# Nanobody variants against a bacterial DUF503 domain-containing protein

Target, a bacterial DUF503 domain-containing protein (possibly one domain of it): MTTHRPPQLHVAVVRVELHIPHSRSLKEKRAALKPVVEGLRHRFALSVAEAGYQDTWQRALIGVAVVSGSHGHAAEIVDTVERWIWSRPDVEVSAFACQWSEWEPEE

Starting nanobody (VHH): QWQLVESGGGLVQAGGSLRLSCTASGFPVRLQKMGWYRQTAGNEREWVAFISYGNGTEYADSVKGRFTISRDNAKNTVYLQMNSLKPEDTAVYYCATGNTGYYRDESSYTYWGQGTPVTVSS

The two are predicted to dock like this:
């Protein structure tokens, strides 16, 4: 049994479902969603995907990935992202879920 | 299966302190949003405190500055340190966990403990 462990990667994959209550078209949805997606990409420097409901006027599914060398740091980023998304005008968070992975090098 | 077990409740005089514990089994507390609620007889549950995956914490205005939520990942336990207790803090305290929705919304929490009673006498 080893007495020390190699450094681990900590990954959070975040699933965000949004409701856009004032949207009456795909154009209006994209306008409401753009500040959220661009903020996640540029303000937080995260990997972001629009992953579902592309043809629905009032729903969006956003995927976000966070990687760090520490669980605590990744968790702080997720917490900050969640609070930031909750504060966005023109969207409502209908679900926010996070799955964690810890990756160790194969022996 | 997932379980939450609260402990540490009891009778305490106003101005006193108690520390509640919530020990989880079946899942690591570091990977869950955890909350404390309380309920007085004849009333709905009231949100008290929340701790997220990291160090993010939130408190109801009525307890802010007096209560502190924390966790010990090695013991798989969440704590509520209650200081400067008032008779109004008398309630059954519940620990809860969930991973979706708004942290103040009771419906965001899927798993609940059975509660630990706290009585604060004047």
């Amino acid at each position: 049994m080893t007495t020390h462990r190699p450094p681990q990667l900590h990954v959070a994959v975040v699933r965000v479902e949004l409701h856009i209550p004032h949207s009456r078209s795909l154009k209006e949805k994209r306008a409401a969603l753009k500040p959220v997606v661009e903020g996640l990409r540029h303000r937080f420097a995260l990997s972001v995907a629009e992953a579902g409901y592309q043809d629905t006027w009032q729903r969006a599914l956003i995927g976000v990935a966070v990687v760090s060398g520490s669980h605590g740091h990744a968790a702080e980023i997720v917490d900050t992202v969640e609070r930031w998304i909750w504060s966005r005008p023109d969207v409502e968070v209908s679900a926010f879920a996070c799955q964690w992975s810890e990756w160790e090098p194969e022996e | 299966q997932w379980q939450l077990v609260e402990s540490g409740g009891g009778l305490v005089q106003a101005g006193g302190s108690l520390r509640l514990s919530c020990t989880a089994s079946g899942f690591p507390v570091r990977l869950q949003k955890m909350g404390w609620y309380r309920q007085t007889a004849g009333n709905e549950r009231e949100w008290v405190a929340f701790i997220s995956y990291g160090n993010g914490t939130e408190y109801a205005d009525s307890v802010k500055g007096r209560f502190t939520i924390s966790r010990d990942n090695a013991k798989n336990t969440v704590y509520l340190q209650m200081n400067s207790l008032k008779p109004e803090d008398t309630a059954v305290y519940y620990c809860a966990t969930g991973n979706t929705g708004y942290y103040r919304d009771e419906s965001s929490y899927t798993y609940w403990g059975q509660g630990t009673p706290v009585t604060v006498s004047s």

The site on the target comprised a helical face, from His71 to Trp86, and a strand, from Ser94 to Glu102. It combined hydrophobic side chains, including Val78, Phe96 and Trp100, with the charges of Asp79, Glu82, Arg83 and Glu102. All structures and outcomes described here were computed, and none was tested experimentally.

Numbering is sequential along each chain, and residues belong to the nanobody unless assigned to the target. Each variant was made from, and compared with, the best design so far.

## Glycine 56 to isoleucine and threonine 57 to glutamine

In CDR2, the Gly56 backbone hydrogen-bonded to target Asp79, while Thr57 grazed target Arg83. Predicted binding was essentially unchanged by the mutations, and the starting design was retained. Ile56 rested against both target residues and Gln57 made no lasting contact, so added packing may have offset the lost hydrogen bond.

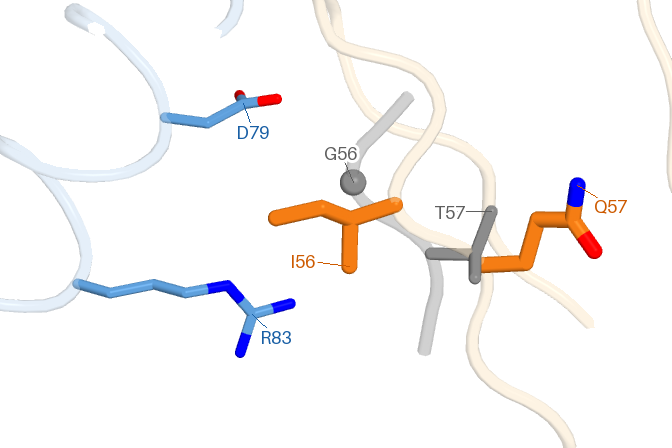
Glycine 56 to isoleucine and threonine 57 to glutamine, with old side chains in gray, new ones in orange, and target Asp79 and Arg83 in blue. Here and below, any dashes link polar atoms that lie close in one sampled model; the text counts only contacts that most of the models share.

## Lysine 33 to asparagine and tyrosine 53 to isoleucine

Lys33 in CDR1 formed a salt bridge with target Glu82, and Tyr53 in CDR2 lay against target Ala75, Val78, Cys98 and Trp100. The variant was far inferior by the score and could not be placed reliably on the target. Losing the charge pair, the broad aromatic contact or both could have been responsible.

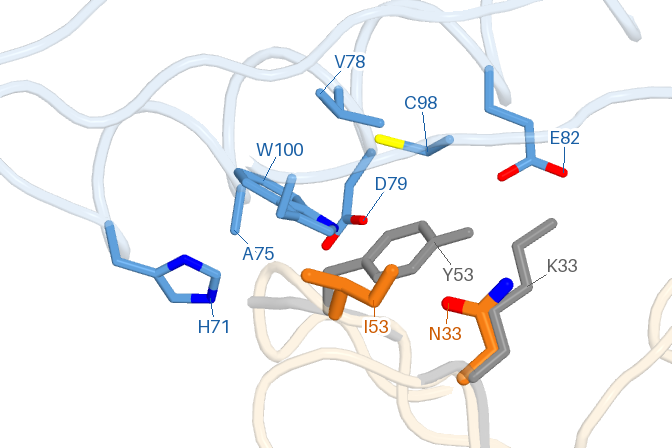
Lysine 33 to asparagine and tyrosine 53 to isoleucine, overlaid on the earlier pose near target Val78, Glu82 and Trp100.

## Leucine 31 to aspartate and serine 52 to glycine

Leu31 in CDR1 touched target Trp100, and Ser52 in CDR2 hydrogen-bonded to target Asp79. Predicted binding was stronger, and both mutations were carried forward.

Asp31 kept the tryptophan contact and added a hydrogen bond to target His71, while Gly52 only brushed target Asp79. Lys33, Tyr53 and Asn99 gained packing against target Glu82, Phe96 and Ala97, respectively, although Arg30 and Asn99 each lost a hydrogen bond. A closer overall fit may explain the gain, which could not be assigned to either mutation alone.

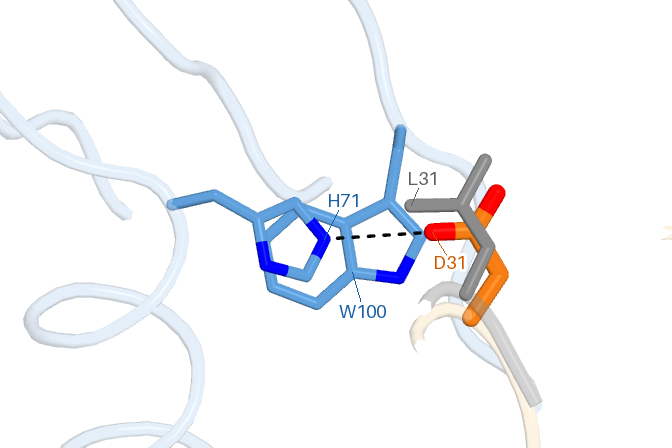
Leucine 31 to aspartate beside target His71 and Trp100.

## Arginine 30 to tyrosine and glutamate 58 to leucine

Arg30 in CDR1 lay against target His71 and paired with target Glu102, while Glu58 in CDR2 paired with target Arg83. These mutations were expected to reduce affinity greatly. No dependable binding orientation emerged, plausibly because two salt bridges had been removed at once.

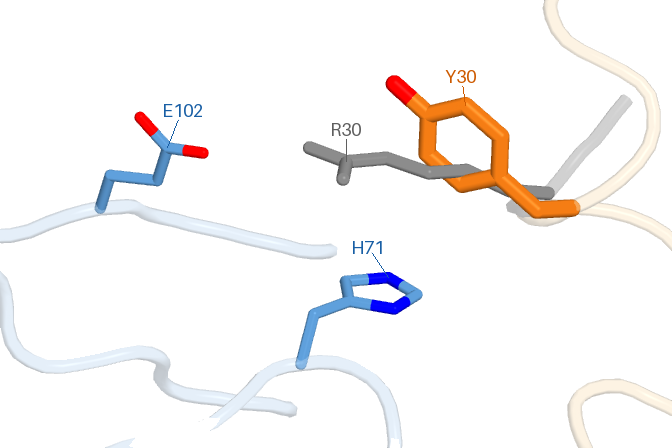
Arginine 30 to tyrosine beside target His71 and Glu102.

## Arginine 30 to asparagine and glycine 101 to valine

Arg30 contacted target His71 and Glu102, and the backbone of Gly101 in CDR3 hydrogen-bonded to target Trp86. Predicted binding was much weaker, and the modelled complex was uncertain. Asparagine could not supply a salt bridge, and a branched valine may have strained the loop.

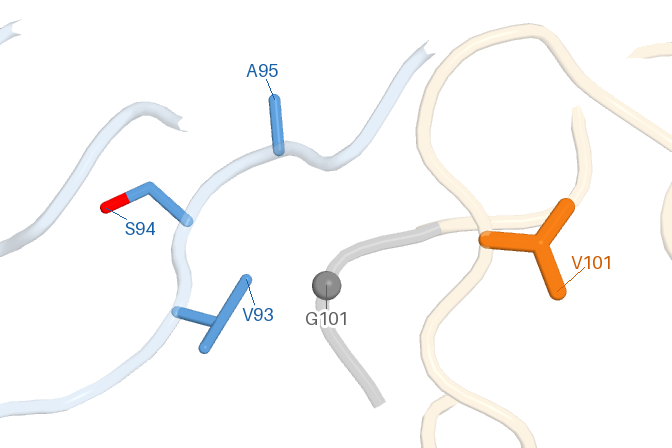
Glycine 101 to valine, overlaid on the earlier pose near target Val93, Ser94 and Ala95.

## Arginine 30 to asparagine and glycine 52 to alanine

Arg30 paired with target Glu102, whereas Gly52 scarcely reached target Asp79. By the score, this variant was far inferior, again without a reliable placement. The loss of positive charge at position 30, shared with the preceding two variants, was a likely cause but had not been isolated.

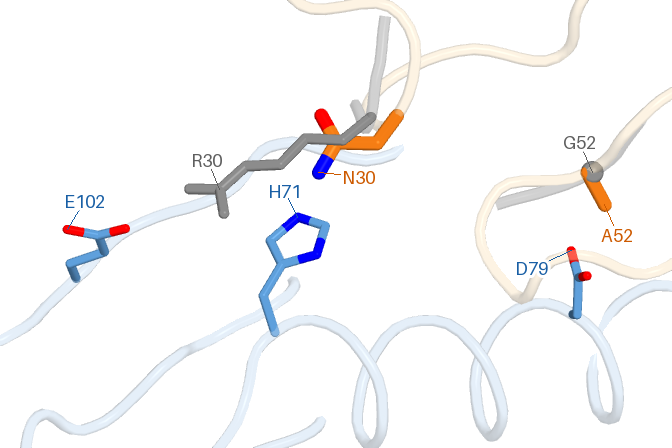
Arginine 30 to asparagine and glycine 52 to alanine, overlaid on the earlier pose near target His71, Asp79 and Glu102.

## Arginine 30 to lysine and glycine 52 to glutamate

The same two residues were changed, one engaging target His71 and Glu102 and the other skimming target Asp79. The variant was superior by the score and became the best design so far.

Lys30 preserved both of arginine's contacts. Glu52 formed a salt bridge with target Arg83, despite lying against the like-charged target Asp79. Thr100 gained contact with target Ala95, Gly56 lost its hydrogen bond, and packing shifted around Lys33 and Tyr53. The added charge pair may have outweighed the losses.

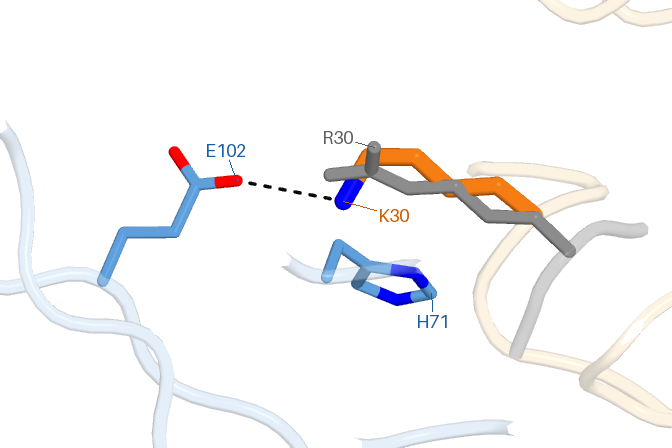
Arginine 30 to lysine beside target His71 and Glu102.

## Glycine 56 to tyrosine and threonine 100 to glycine

Gly56 now had no stable contact, while Thr100 in CDR3 touched target Ala95 and shared a backbone hydrogen bond with target Phe96. Predicted binding was far weaker, with no trustworthy arrangement of the two chains. Glycine may have loosened CDR3, or tyrosine may have crowded a CDR2 that contained Glu52.

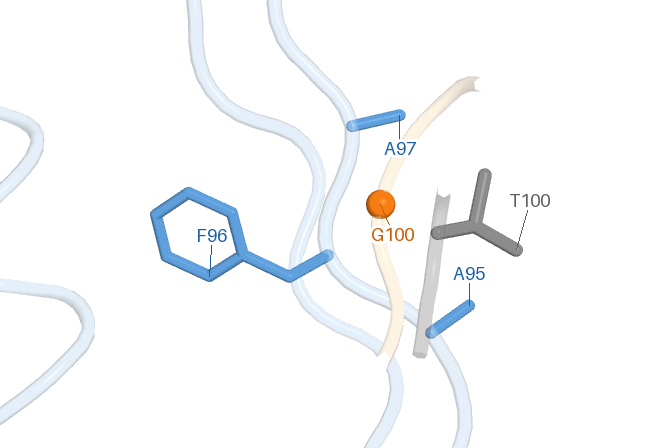
Threonine 100 to glycine, overlaid on the earlier pose near target Ala95, Phe96 and Ala97.

## Glutamate 52 to glycine and glycine 56 to tyrosine

Glu52 bridged to target Arg83 beside target Asp79, and Gly56 lacked a steady partner. The mutations were expected to enhance affinity, and both were kept.

Tyr56 lay against target Asp79 and Arg83, while Gly52 made only marginal contact. The ring probably covered this charged pair without the repulsion that glutamate brought. Tyrosine was therefore acceptable at position 56, at least alongside Gly52 and Thr100.

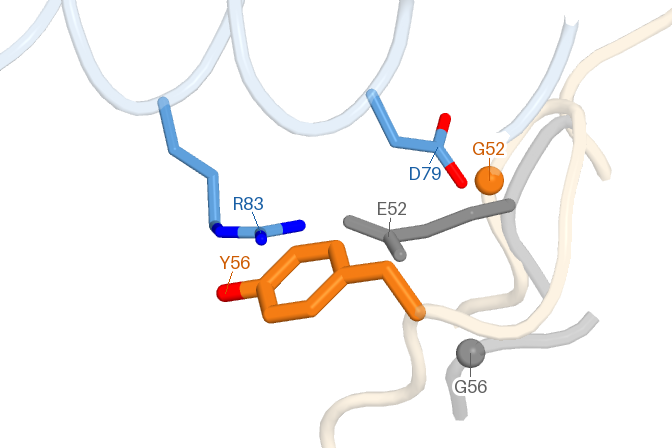
Glutamate 52 to glycine and glycine 56 to tyrosine beside target Asp79 and Arg83.

## Glycine 52 to alanine and tyrosine 102 to arginine

Gly52 lightly touched target Asp79, and Tyr102 in CDR3 leaned on target Trp86. The variant was inferior by the score. Both new residues kept those contacts, but Thr100 lost its backbone bond to target Phe96. That loss, or a poorer match of arginine to the tryptophan ring, may have contributed.

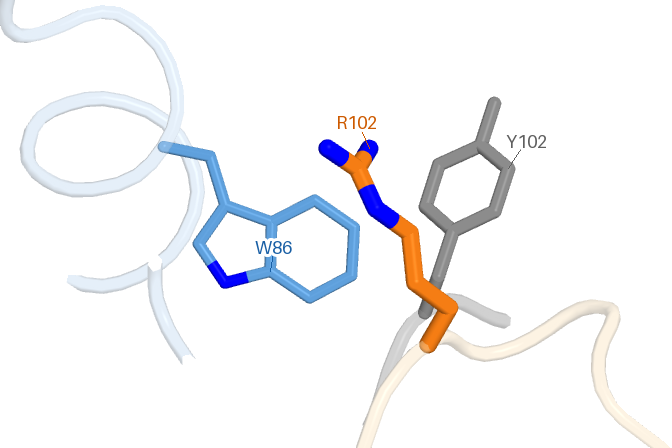
Tyrosine 102 to arginine beside target Trp86.

## Asparagine 55 to glycine and threonine 100 to glycine

Asn55 in CDR2 grazed target Glu76 and Asp79, and Thr100 bonded to the backbone of target Phe96. The variant was comparable by the score and was not adopted.

Gly55 gained a backbone hydrogen bond to target Asp79. Gly100 lost the strand bond, but Lys33 and Asn99 both formed hydrogen bonds to the target Phe96 backbone, which apparently compensated.

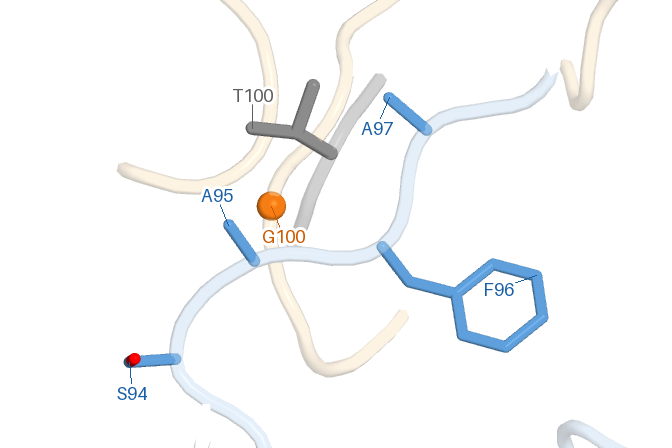
Threonine 100 to glycine beside target Ser94, Ala95, Phe96 and Ala97.

## Lysine 30 to asparagine and tyrosine 56 to glutamate

Lys30 engaged target His71 and Glu102, and Tyr56 covered target Asp79 and Arg83. A large reduction in affinity was expected. Asn30 still contacted target His71 but made no salt bridge, while Glu56 paired with target Arg83 close to the negative target Asp79. The new charge pair seemingly could not make up for the lost one and the missing ring.

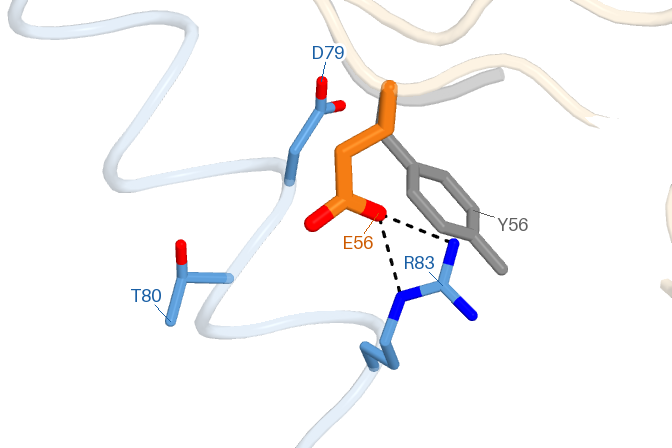
Tyrosine 56 to glutamate beside target Asp79, Thr80 and Arg83.

## Lysine 30 to serine and asparagine 55 to glycine

Lys30 held target His71 and Glu102, whereas Asn55 sat at the fringe of the target helix. Predicted binding was much weaker. Ser30 lost the salt bridge and hardly reached target His71, and Gly55 again bonded to target Asp79. Because Gly55 had been tolerated in another pairing, the loss of lysine was the likelier cause.

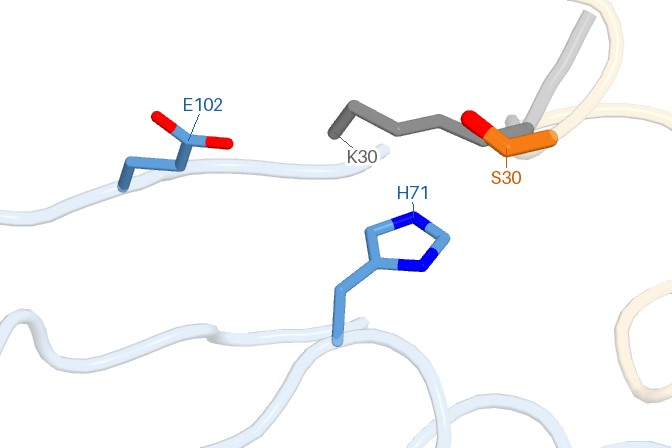
Lysine 30 to serine beside target His71 and Glu102.

## Glycine 54 to tyrosine and asparagine 99 to serine

The Gly54 backbone in CDR2 hydrogen-bonded to target Asp79, and Asn99 in CDR3 brushed target Phe96. The variant was markedly inferior by the score.

Tyr54 contacted a different patch, target His19, Arg59 and Ser94, while Ser99 had no persistent partner and Lys30 lost its salt bridge. This suggested that a ring did not fit at position 54 in the previous orientation and displaced the nanobody.

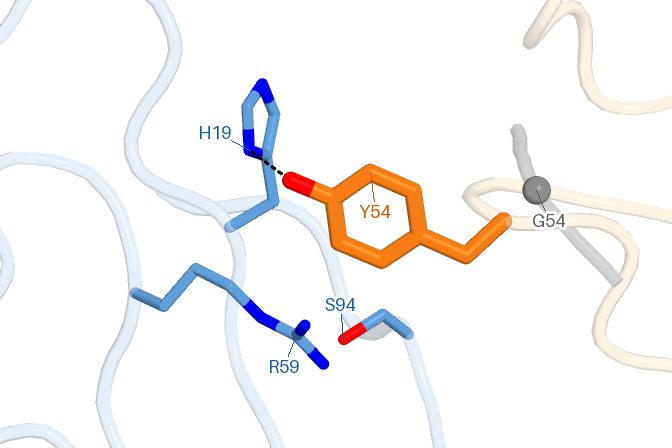
Glycine 54 to tyrosine near target His19, Arg59 and Ser94, with the earlier nanobody overlaid on the new pose.

## Lysine 30 to arginine and threonine 100 to serine

Lys30 contacted target His71 and Glu102, and Thr100 held the backbone of target Phe96. Predicted binding was weaker. Arg30 reproduced lysine's contacts, but Ser100 only skimmed the target strand. The missing backbone bond may have mattered more than the packing gained by Lys33, Asn99 and Tyr103.

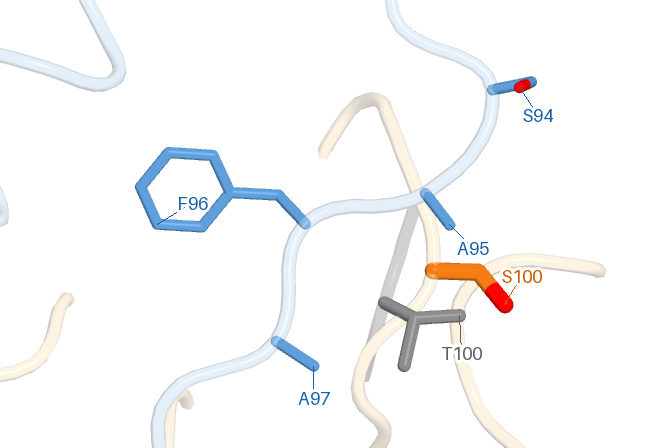
Threonine 100 to serine beside target Ser94, Ala95, Phe96 and Ala97.

## Tyrosine 53 to serine and glycine 101 to methionine

Tyr53 nestled among target Ala75, Val78, Phe96, Cys98 and Trp100, with hydrogen bonds to target Asp79 and Cys98. Gly101 lightly touched target Glu82 and Trp86. The mutations were expected to reduce affinity sharply, and the orientation was unresolved. Serine was probably too small for the hydrophobic patch, although methionine may also have crowded CDR3.

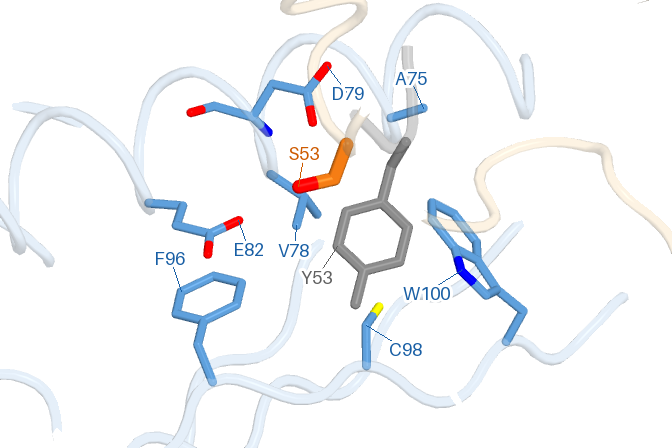
Tyrosine 53 to serine, overlaid on the earlier pose near target Val78, Phe96, Cys98 and Trp100.

## Lysine 33 to arginine and asparagine 55 to aspartate

Lys33 paired with target Glu82, and Asn55 bordered target Glu76 and Asp79. By the score, the variant was inferior. Arg33 kept the salt bridge, but Asp55 brought a negative charge near target Glu76. Repulsion or arginine's bulk may have shifted the loops, since Tyr53 lost contact with target Trp100 and Thr100 lost its strand bond.

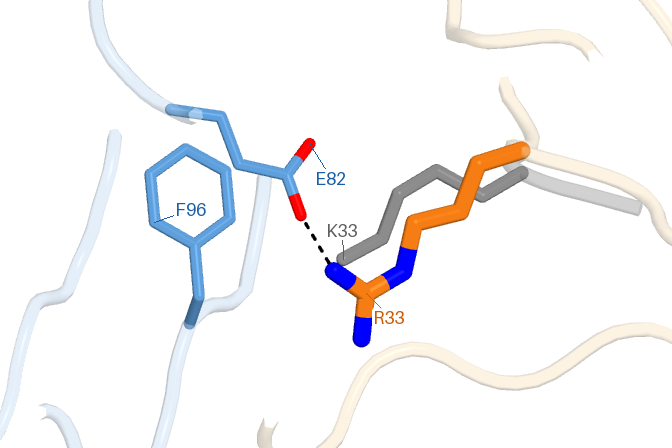
Lysine 33 to arginine beside target Glu82 and Phe96.

## Aspartate 31 to serine and tyrosine 53 to arginine

Asp31 hydrogen-bonded to target His71 and Trp100, and Tyr53 spanned the patch between the target's helix and strand. Predicted binding was far weaker, and no convincing complex was obtained. A charged arginine probably suited the hydrophobic surface poorly, though the effect of Ser31 could not be separated.

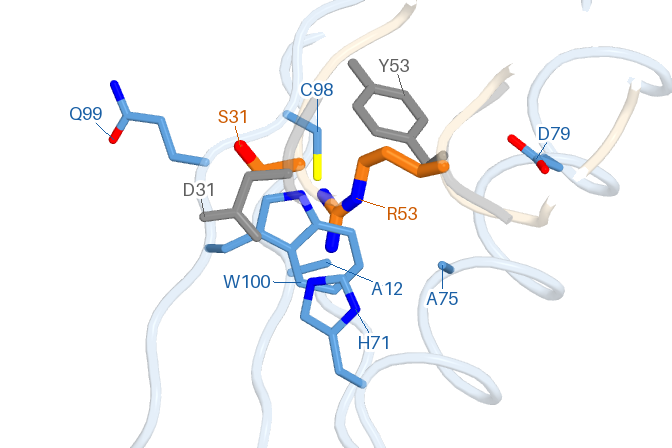
Aspartate 31 to serine and tyrosine 53 to arginine, overlaid on the earlier pose near target His71, Ala75, Cys98 and Trp100.

## Tyrosine 56 to glutamine and threonine 100 to tyrosine

Tyr56 rested on target Asp79 and Arg83, and Thr100 bonded to target Phe96. The variant was far inferior by the score. Gln56 retained the packing and added a hydrogen bond to target Arg83, whereas Tyr100 touched target Ala95 without the backbone bond. The larger residue may have disturbed pairing with the strand, and losing the ring at position 56 may have added to the cost.

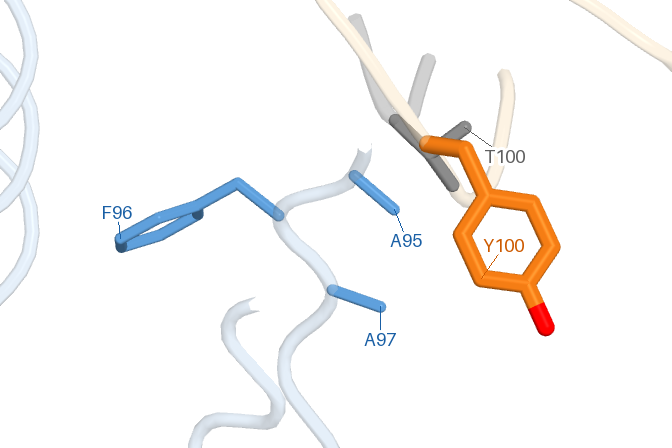
Threonine 100 to tyrosine beside target Ala95, Phe96 and Ala97.

## The best design and what the predictions favored

Best design overall: QWQLVESGGGLVQAGGSLRLSCTASGFPVKDQKMGWYRQTAGNEREWVAFIGYGNYTEYADSVKGRFTISRDNAKNTVYLQMNSLKPEDTAVYYCATGNTGYYRDESSYTYWGQGTPVTVSS

This design was far superior to the start by the score, and its interface was predicted with confidence. Its net mutations were arginine 30 to lysine, leucine 31 to aspartate, serine 52 to glycine and glycine 56 to tyrosine.

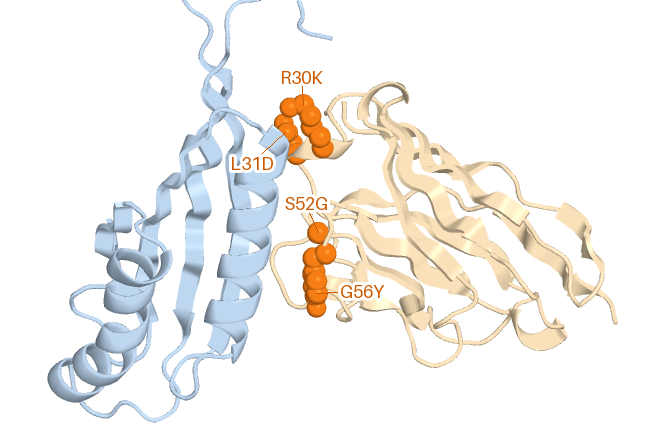
The final complex, with the target in pale blue, the nanobody in pale orange and side chains that differ from the start as orange spheres.

Because mutations came in pairs, preferences at single positions remained inferences. In CDR1, the predictions favored positive side chains at positions 30 and 33, facing target Glu102 and Glu82, and aspartate at 31 beside target His71 and Trp100. In CDR2, they favored tyrosine at 53 on the hydrophobic patch, tyrosine at 56 across target Asp79 and Arg83, and glycines at 52 and 54. In CDR3, they favored a backbone bond to target Phe96, supplied by Thr100, and tyrosine at 102 against target Trp86.

The predictions argued against a neutral residue at position 30, a non-aromatic residue at 53, a negative charge at 55, and bulky side chains at 54, 100 or 101.